Designing a nanobody against a DUF2513 protein

The target is a DUF2513 domain-containing protein from the Lactobacillaceae, and the sequence used here may represent one domain of it. The site considered combines charged, helical surfaces with a neighbouring stretch of polar loop. All structures and binding outcomes described here are computed, and none has been measured in an experiment.

The target sequence is: MYLNQDCVRDCLKFIESDLAFGHFLHLSDFLESDNLNGYSEQDIKYTLMKLSETNFLHSTPTIIENNLIAFSTGMLTWNGHKFLDTIRDPEVWSKTKKVTNHLESVSISLLSEIGSKVITNMIDKNL

The starting nanobody sequence is: EVQLVESGGGVVQPGGSLRLSCVASRIIFSLNKMAWYRQTPGNQRDWLATIFDDGTANYADSVKGRFTVSRDNAKNTVYLQMNSLRPEDTALYYCRDGENSYWGQGTLVTVSS

A model of the two together, with the target as the first chain:
């Protein structure tokens, strides 16, 4: 399974926008979200499994036979917000993808570094 | 404010075709994923298709093979080509800006003899 980076970004945006303070989102919330329609169930599940391995959220996956059967998450962590802040803007995201388009794989941490450099460059061009 | 305007709805016979359009304003359209939904009275909106910024598209099983989504970024427009229409396709059709979570007002499609 390749990690769908658009799906990663959209899952984080969904958590930021739809998770009320003091509440949790569950696997069904992601699968039924209008914000995530267009991604396959497999892409969404794989994305959530990989996000559960990061420090972006405090989540609890339940994985049986290499399949995600349950998932819950609280709000984004500080690091989750920091990551999303660098790629939330659609113009920054588009430019970040163009910079990485010719590479076979780009890590999540490299995406954030590229996004920060794109933001800095956009600021400099408008000075 | 983002505005999405659907058009191209109307009355068509079973087996017929229609092409819906959705014109977007005040967004960077070429960067946005766009989607089509439909709604019948008393029901939730049903997702039909999503087209991503690179032109890749995904479809609901109920319309796969009959409906085709496309985009023209120069015109800030997304299209839904609907072929082999059935009475069950009668609904109010909406486009949605997936990046900013905005909806259009909808265009009515009626499939009847």

Residues are numbered sequentially along each chain, not by an antibody numbering scheme. On the target, the helical part of the site includes Asp6, Arg9, Asp10, Lys13, Pro90, Glu91, Ser94 and Lys97, and the loop part includes Asp34, Asn35, Asn37, Gly38 and Tyr39. Every substitution is made in the nanobody, whose three binding loops are called CDR1, CDR2 and CDR3. Each step is built on the running best and compared with it. At first this is the starting design, which cannot be placed on the target with any confidence.

The first step combines F52D in CDR2 with R96L in CDR3 and is predicted to impair binding. One substitution trades an aromatic ring for a small acid, and the other trades a positive charge for a hydrophobic side chain. Neither design has a reliable placement, so there are no contacts to explain the result, and the starting design remains the running best.

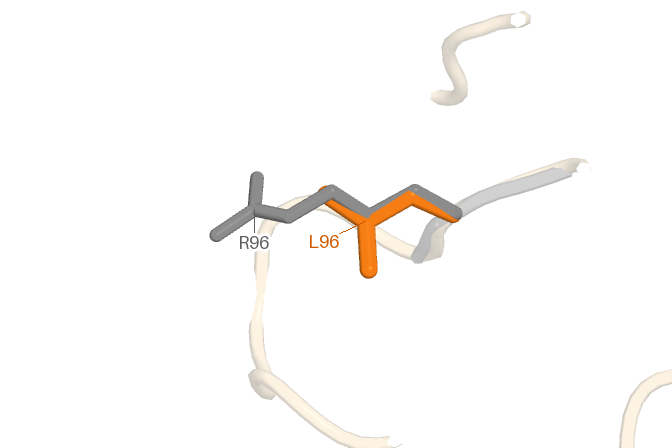
R96L is shown with the old binder laid onto the new pose and no target residue near enough to draw; in all close-ups the old side chain is gray, the new one orange and the target's residues blue. The close-ups each come from a single predicted structure, whose polar contacts are dashed; only those that persist from model to model count as bonds in the text.

The next step, F52W alone, gives a better predicted binder. The nanobody now takes up a definite position, with its Trp52 lying against target Gly38 and Tyr39 and hydrogen bonding to the tyrosine. Glycine has no side chain, so it leaves the backbone open to a flat ring. Tryptophan offers a broader ring than phenylalanine and adds an NH donor, and both features plausibly help here. F52W is carried forward.

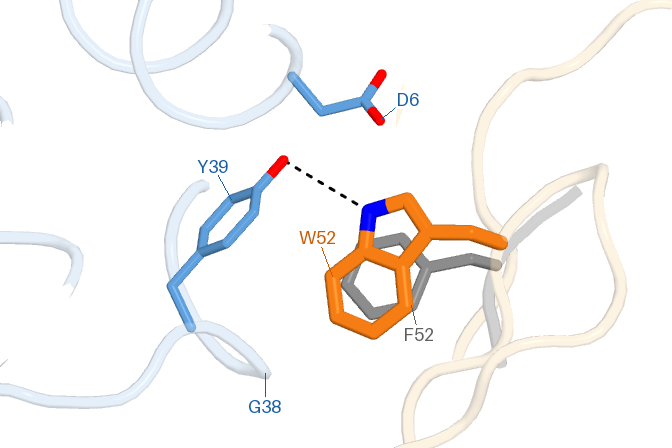
F52W is shown with target Asp6, Gly38 and Tyr39.

With K33R in CDR1, predicted binding is essentially unchanged. The nanobody's Lys33 forms a salt bridge with target Asp10 and a hydrogen bond to the backbone of target Asn35, and arginine reproduces both. Elsewhere, the backbone of nanobody Glu99 loses a hydrogen bond to target Lys13. The larger base brings no evident advantage, and lysine stays.

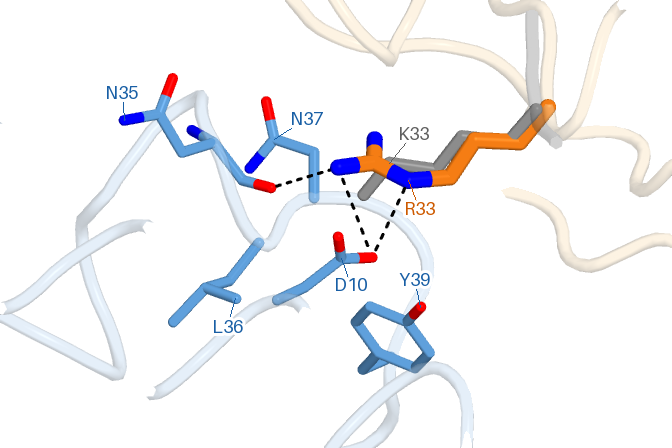
K33R is shown with target Asp10, Asn35, Leu36, Asn37 and Tyr39.

R96E in CDR3 is predicted to impair binding severely. In the running best, Arg96 rests against target Asp34 and hydrogen bonds to its backbone and to target Asn35. With glutamate, the complex no longer has a dependable arrangement. The likely reason is that glutamate cannot donate those hydrogen bonds and would bring a negative charge toward an aspartate. Arg96 is retained.

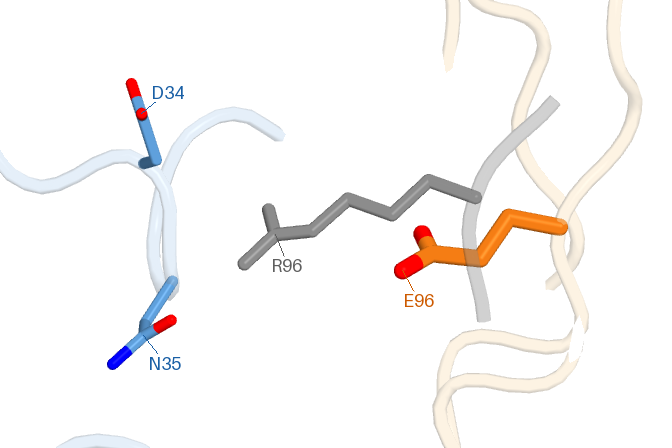
R96E is shown with target Asp34 and Asn35.

Pairing L31S in CDR1 with D53E in CDR2 produces a much better predicted binder. Leu31 had no consistent contact with the target, whereas the smaller Ser31 sits against target Pro90. At position 53, both acids form a salt bridge with target Lys97. Serine may let CDR1 settle closer, and the longer glutamate may reach the lysine more comfortably, but the two effects cannot be separated. Both substitutions join F52W in the running best.

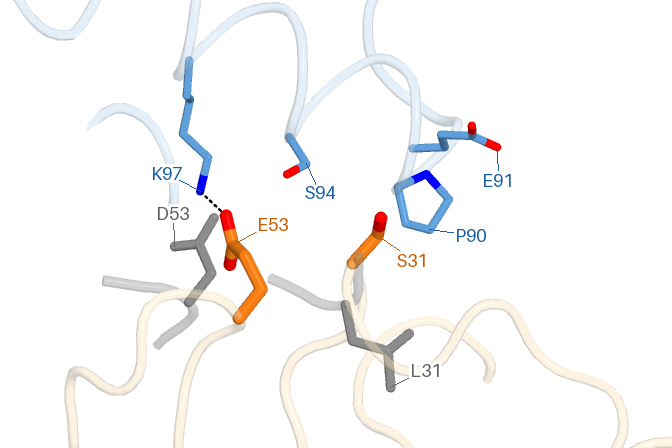
D53E and L31S are shown with target Pro90, Glu91, Ser94 and Lys97.

K33R is then tried on this new background, where it is predicted to impair binding. Arginine again keeps the salt bridge to target Asp10 and the hydrogen bond to the Asn35 backbone, but it now also lies close to the positive charge of target Arg9. Repulsion there could explain why a substitution that was neutral earlier carries a cost in this setting. Lys33 stays.

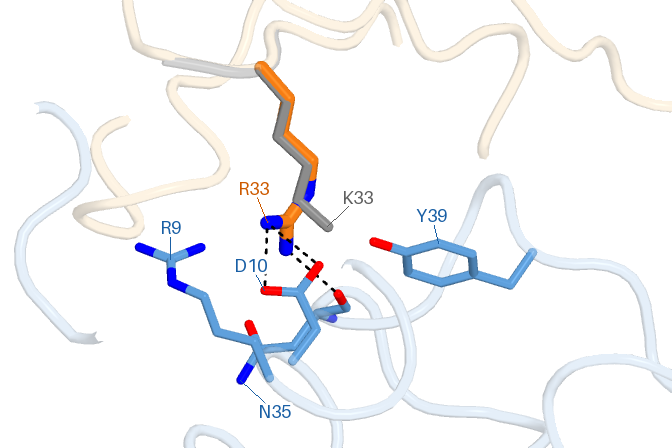
K33R is shown with target Arg9, Asp10, Asn35 and Tyr39.

I28L in CDR1 together with R96N in CDR3 makes a poorer predicted binder. Ile28 only grazed target Glu91, and Leu28 has no lasting contact. Asn96, probably too short, keeps none of the arginine's contacts with target Asp34 and Asn35. The wider interface also shifts. Nanobody Asn32 gains contacts with target Trp93 and Lys97, and Trp52 meets target Asp6, while nanobody Tyr37 and Thr50 lose their hold on the target loop at Asp34 and Asn37. Losing the arginine is a plausible cause, although this step does not isolate it. Neither substitution is kept.

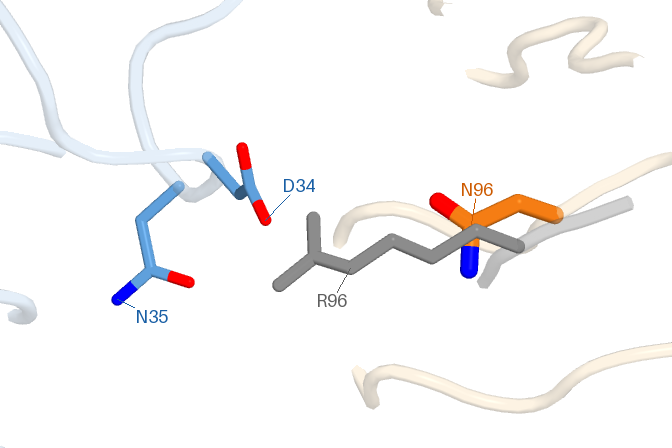
R96N is shown with target Asp34 and Asn35.

The conservative substitution E99D in CDR3 is predicted to impair binding sharply. Glu99 forms salt bridges with target Arg9 and Lys13, hydrogen bonds to Lys13 through its backbone and lies against Pro90, while sitting near the like charge of target Asp10. Asp99 shows all the same interactions, so the contacts do not explain the loss. A shorter side chain might make them only with some strain, but that is conjecture. Glutamate is retained.

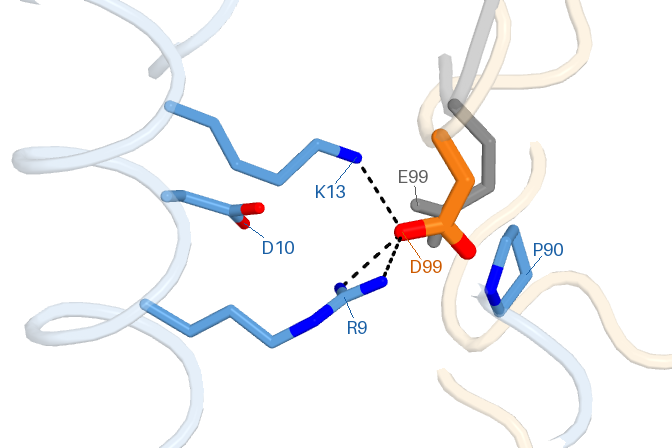
E99D is shown with target Arg9, Asp10, Lys13 and Pro90.

E99L, at the same position, also yields a far poorer predicted binder, this time without a trustworthy placement. Leucine removes any repulsion from target Asp10, but it cannot form salt bridges with Arg9 and Lys13. Together with the aspartate result, this suggests that the position needs both the charge and the length of glutamate. The running best is unchanged.

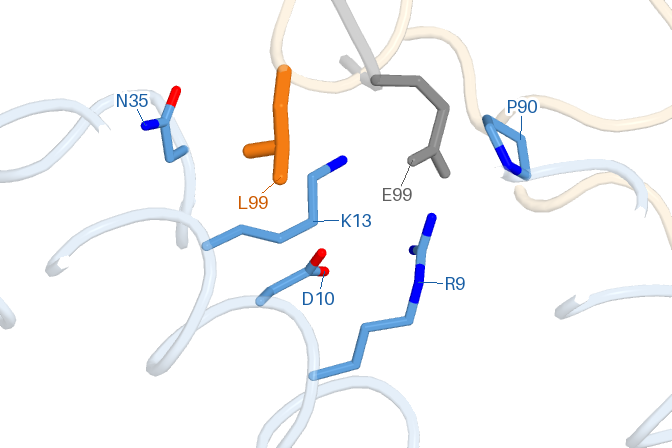
E99L is shown with the variant laid onto the earlier design's pose, beside target Arg9, Asp10, Lys13, Asn35 and Pro90.

Predicted binding falls steeply with T50E in CDR2. Thr50 hydrogen bonds to the backbone of target Asn37, and the glutamate variant cannot be positioned with confidence. A short hydroxyl side chain suits a close approach to backbone, whereas a longer, charged one probably crowds the loop and finds no partner for its charge. Thr50 stays.

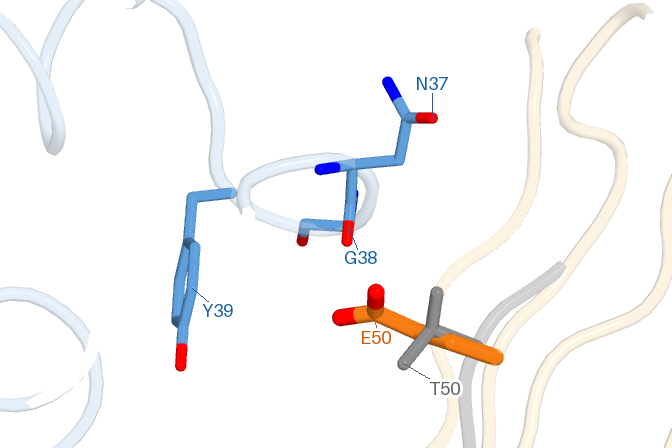
T50E is shown with the variant laid onto the earlier design's pose, beside target Asn37, Gly38 and Tyr39.

The following step joins N32K in CDR1 to W52F in CDR2, and the result is a much poorer predicted binder with no well-defined complex. Asn32 had only a glancing contact with target Pro90, while Trp52 covered target Gly38 and Tyr39 and hydrogen bonded to the latter. The loss is consistent with the uncertain placement of the starting design, which also had Phe52, but the new lysine may contribute as well. Both substitutions are dropped.

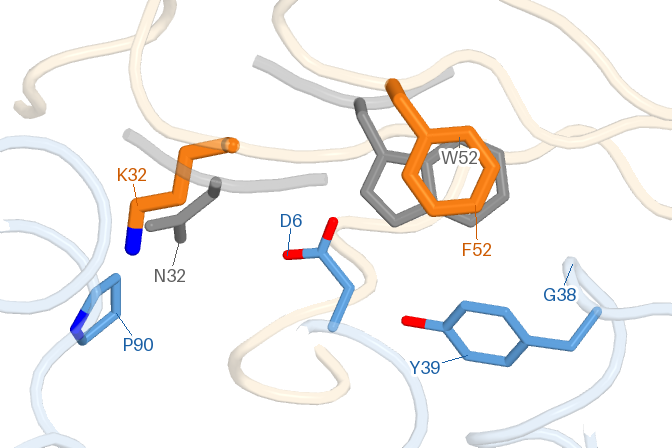
W52F and N32K are shown with target Asp6, Gly38, Tyr39 and Pro90.

S31V in CDR1 and E99Y in CDR3, made together, are predicted to impair binding greatly. Again no reliable arrangement emerges. Valine puts a branched side chain where serine met target Pro90, and tyrosine removes the charge that paired with target Arg9 and Lys13. The earlier results at position 99 suggest that the tyrosine could suffice to cause this, so little can be concluded about valine. Ser31 and Glu99 remain.

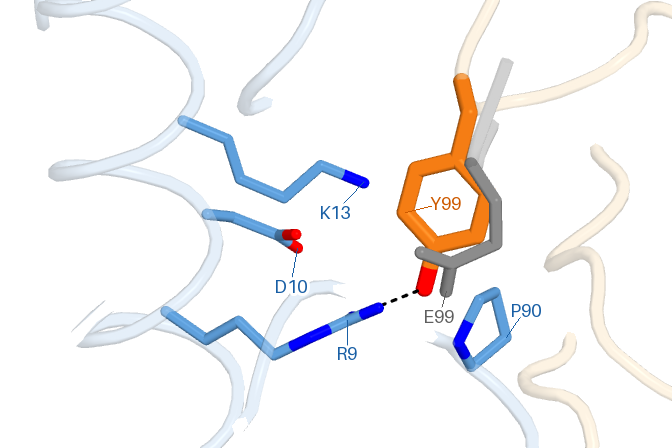
E99Y is shown with target Arg9, Asp10, Lys13 and Pro90.

W52M in CDR2 gives a poorer predicted binder. Methionine touches target Asp6 and gives up the tryptophan's contacts with Gly38 and Tyr39. Nanobody Thr50 and Asn58 also lose their hydrogen bonds to the backbone of target Asn37 and Gly38. Hydrophobicity alone therefore seems insufficient, and the rigid indole may help hold this side of CDR2 against the target loop. Trp52 is kept.

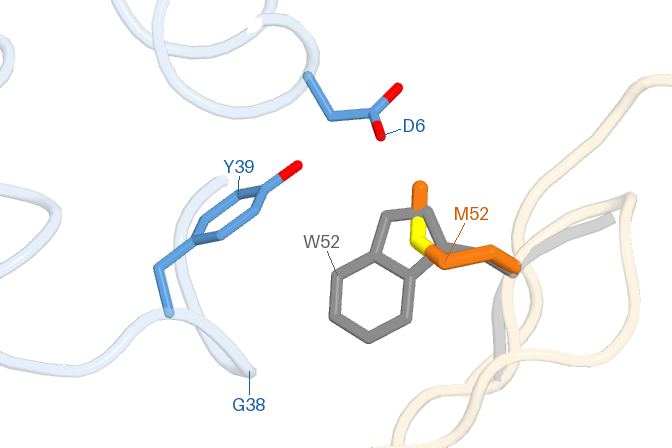
W52M is shown with target Asp6, Gly38 and Tyr39.

G98M in CDR3 is predicted to improve binding. Gly98 made no persistent contact, whereas Met98 lies against target Asn35. Nanobody Lys33 loses its hydrogen bond to the backbone of that same residue, but the added contact surface appears to outweigh this. Replacing glycine may also make CDR3 less flexible. G98M is carried forward.

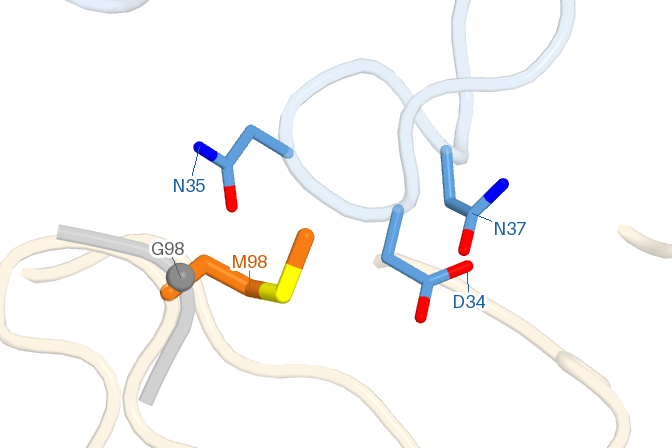
G98M is shown with target Asp34, Asn35 and Asn37.

S101H, also in CDR3, leaves predicted binding about where it was. Histidine makes fuller contact with target Asn35 than the serine, which only brushed it, and the backbone of nanobody Glu99 picks up a hydrogen bond to target Lys13. The contacts do not reveal why these additions bring no clear gain. Ser101 stays.

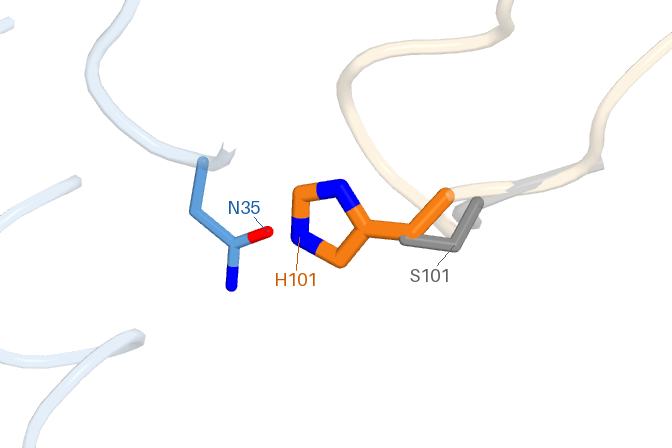
S101H is shown with target Asn35.

N58Q in CDR2 makes no appreciable difference to predicted binding. Asn58 lies against target Gly38 and hydrogen bonds to its backbone, and the longer glutamine keeps the contact but not the bond. That hydrogen bond therefore seems to contribute little by itself. Asn58 is retained.

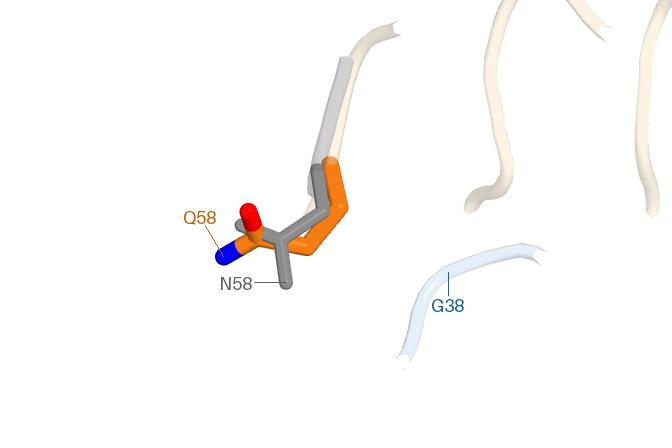
N58Q is shown with target Gly38.

The best design overall carries L31S, F52W, D53E and G98M. It is a far better predicted binder than the starting nanobody, and its interface is modelled with confidence.

Its sequence is: EVQLVESGGGVVQPGGSLRLSCVASRIIFSSNKMAWYRQTPGNQRDWLATIWEDGTANYADSVKGRFTVSRDNAKNTVYLQMNSLRPEDTALYYCRDMENSYWGQGTLVTVSS

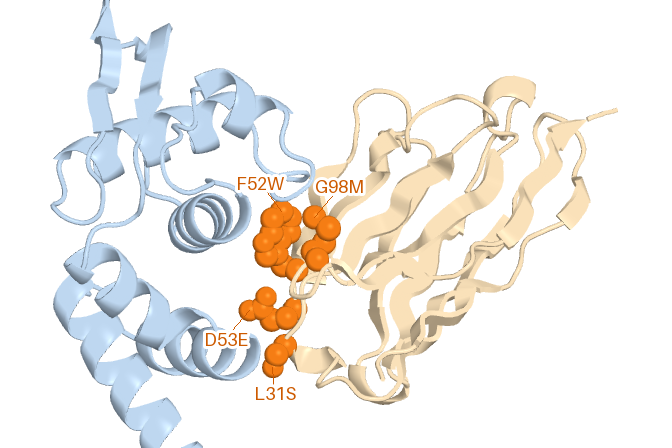
The whole final complex is shown with the target in pale blue, the binder in pale orange and the side chains that differ from the start as orange spheres.

The predictions favor a binder that grips the target loop from Asp34 to Tyr39 while matching the charges on the nearby helices. Against the loop, they favor tryptophan at nanobody position 52 for its broad ring and hydrogen bond, a small hydroxyl side chain at 50, and arginine at 96 to reach target Asp34 and Asn35. Methionine at 98 adds useful surface against Asn35. The nanobody's framework residues Tyr37 and Trp47 also meet this loop, although neither was varied.

On the helices, the predictions favor glutamate at nanobody position 99 for target Arg9 and Lys13, and lysine at 33 for target Asp10. Serine at 31, beside target Pro90 and Glu91, and glutamate at 53, opposite target Lys97, are favored as a pair. Positions 58 and 101 tolerate the substitutions tried. The changes to avoid are an acid at 50 or 96, a shorter or uncharged side chain at 99, the loss of tryptophan at 52, and an arginine at 33 that strays toward target Arg9.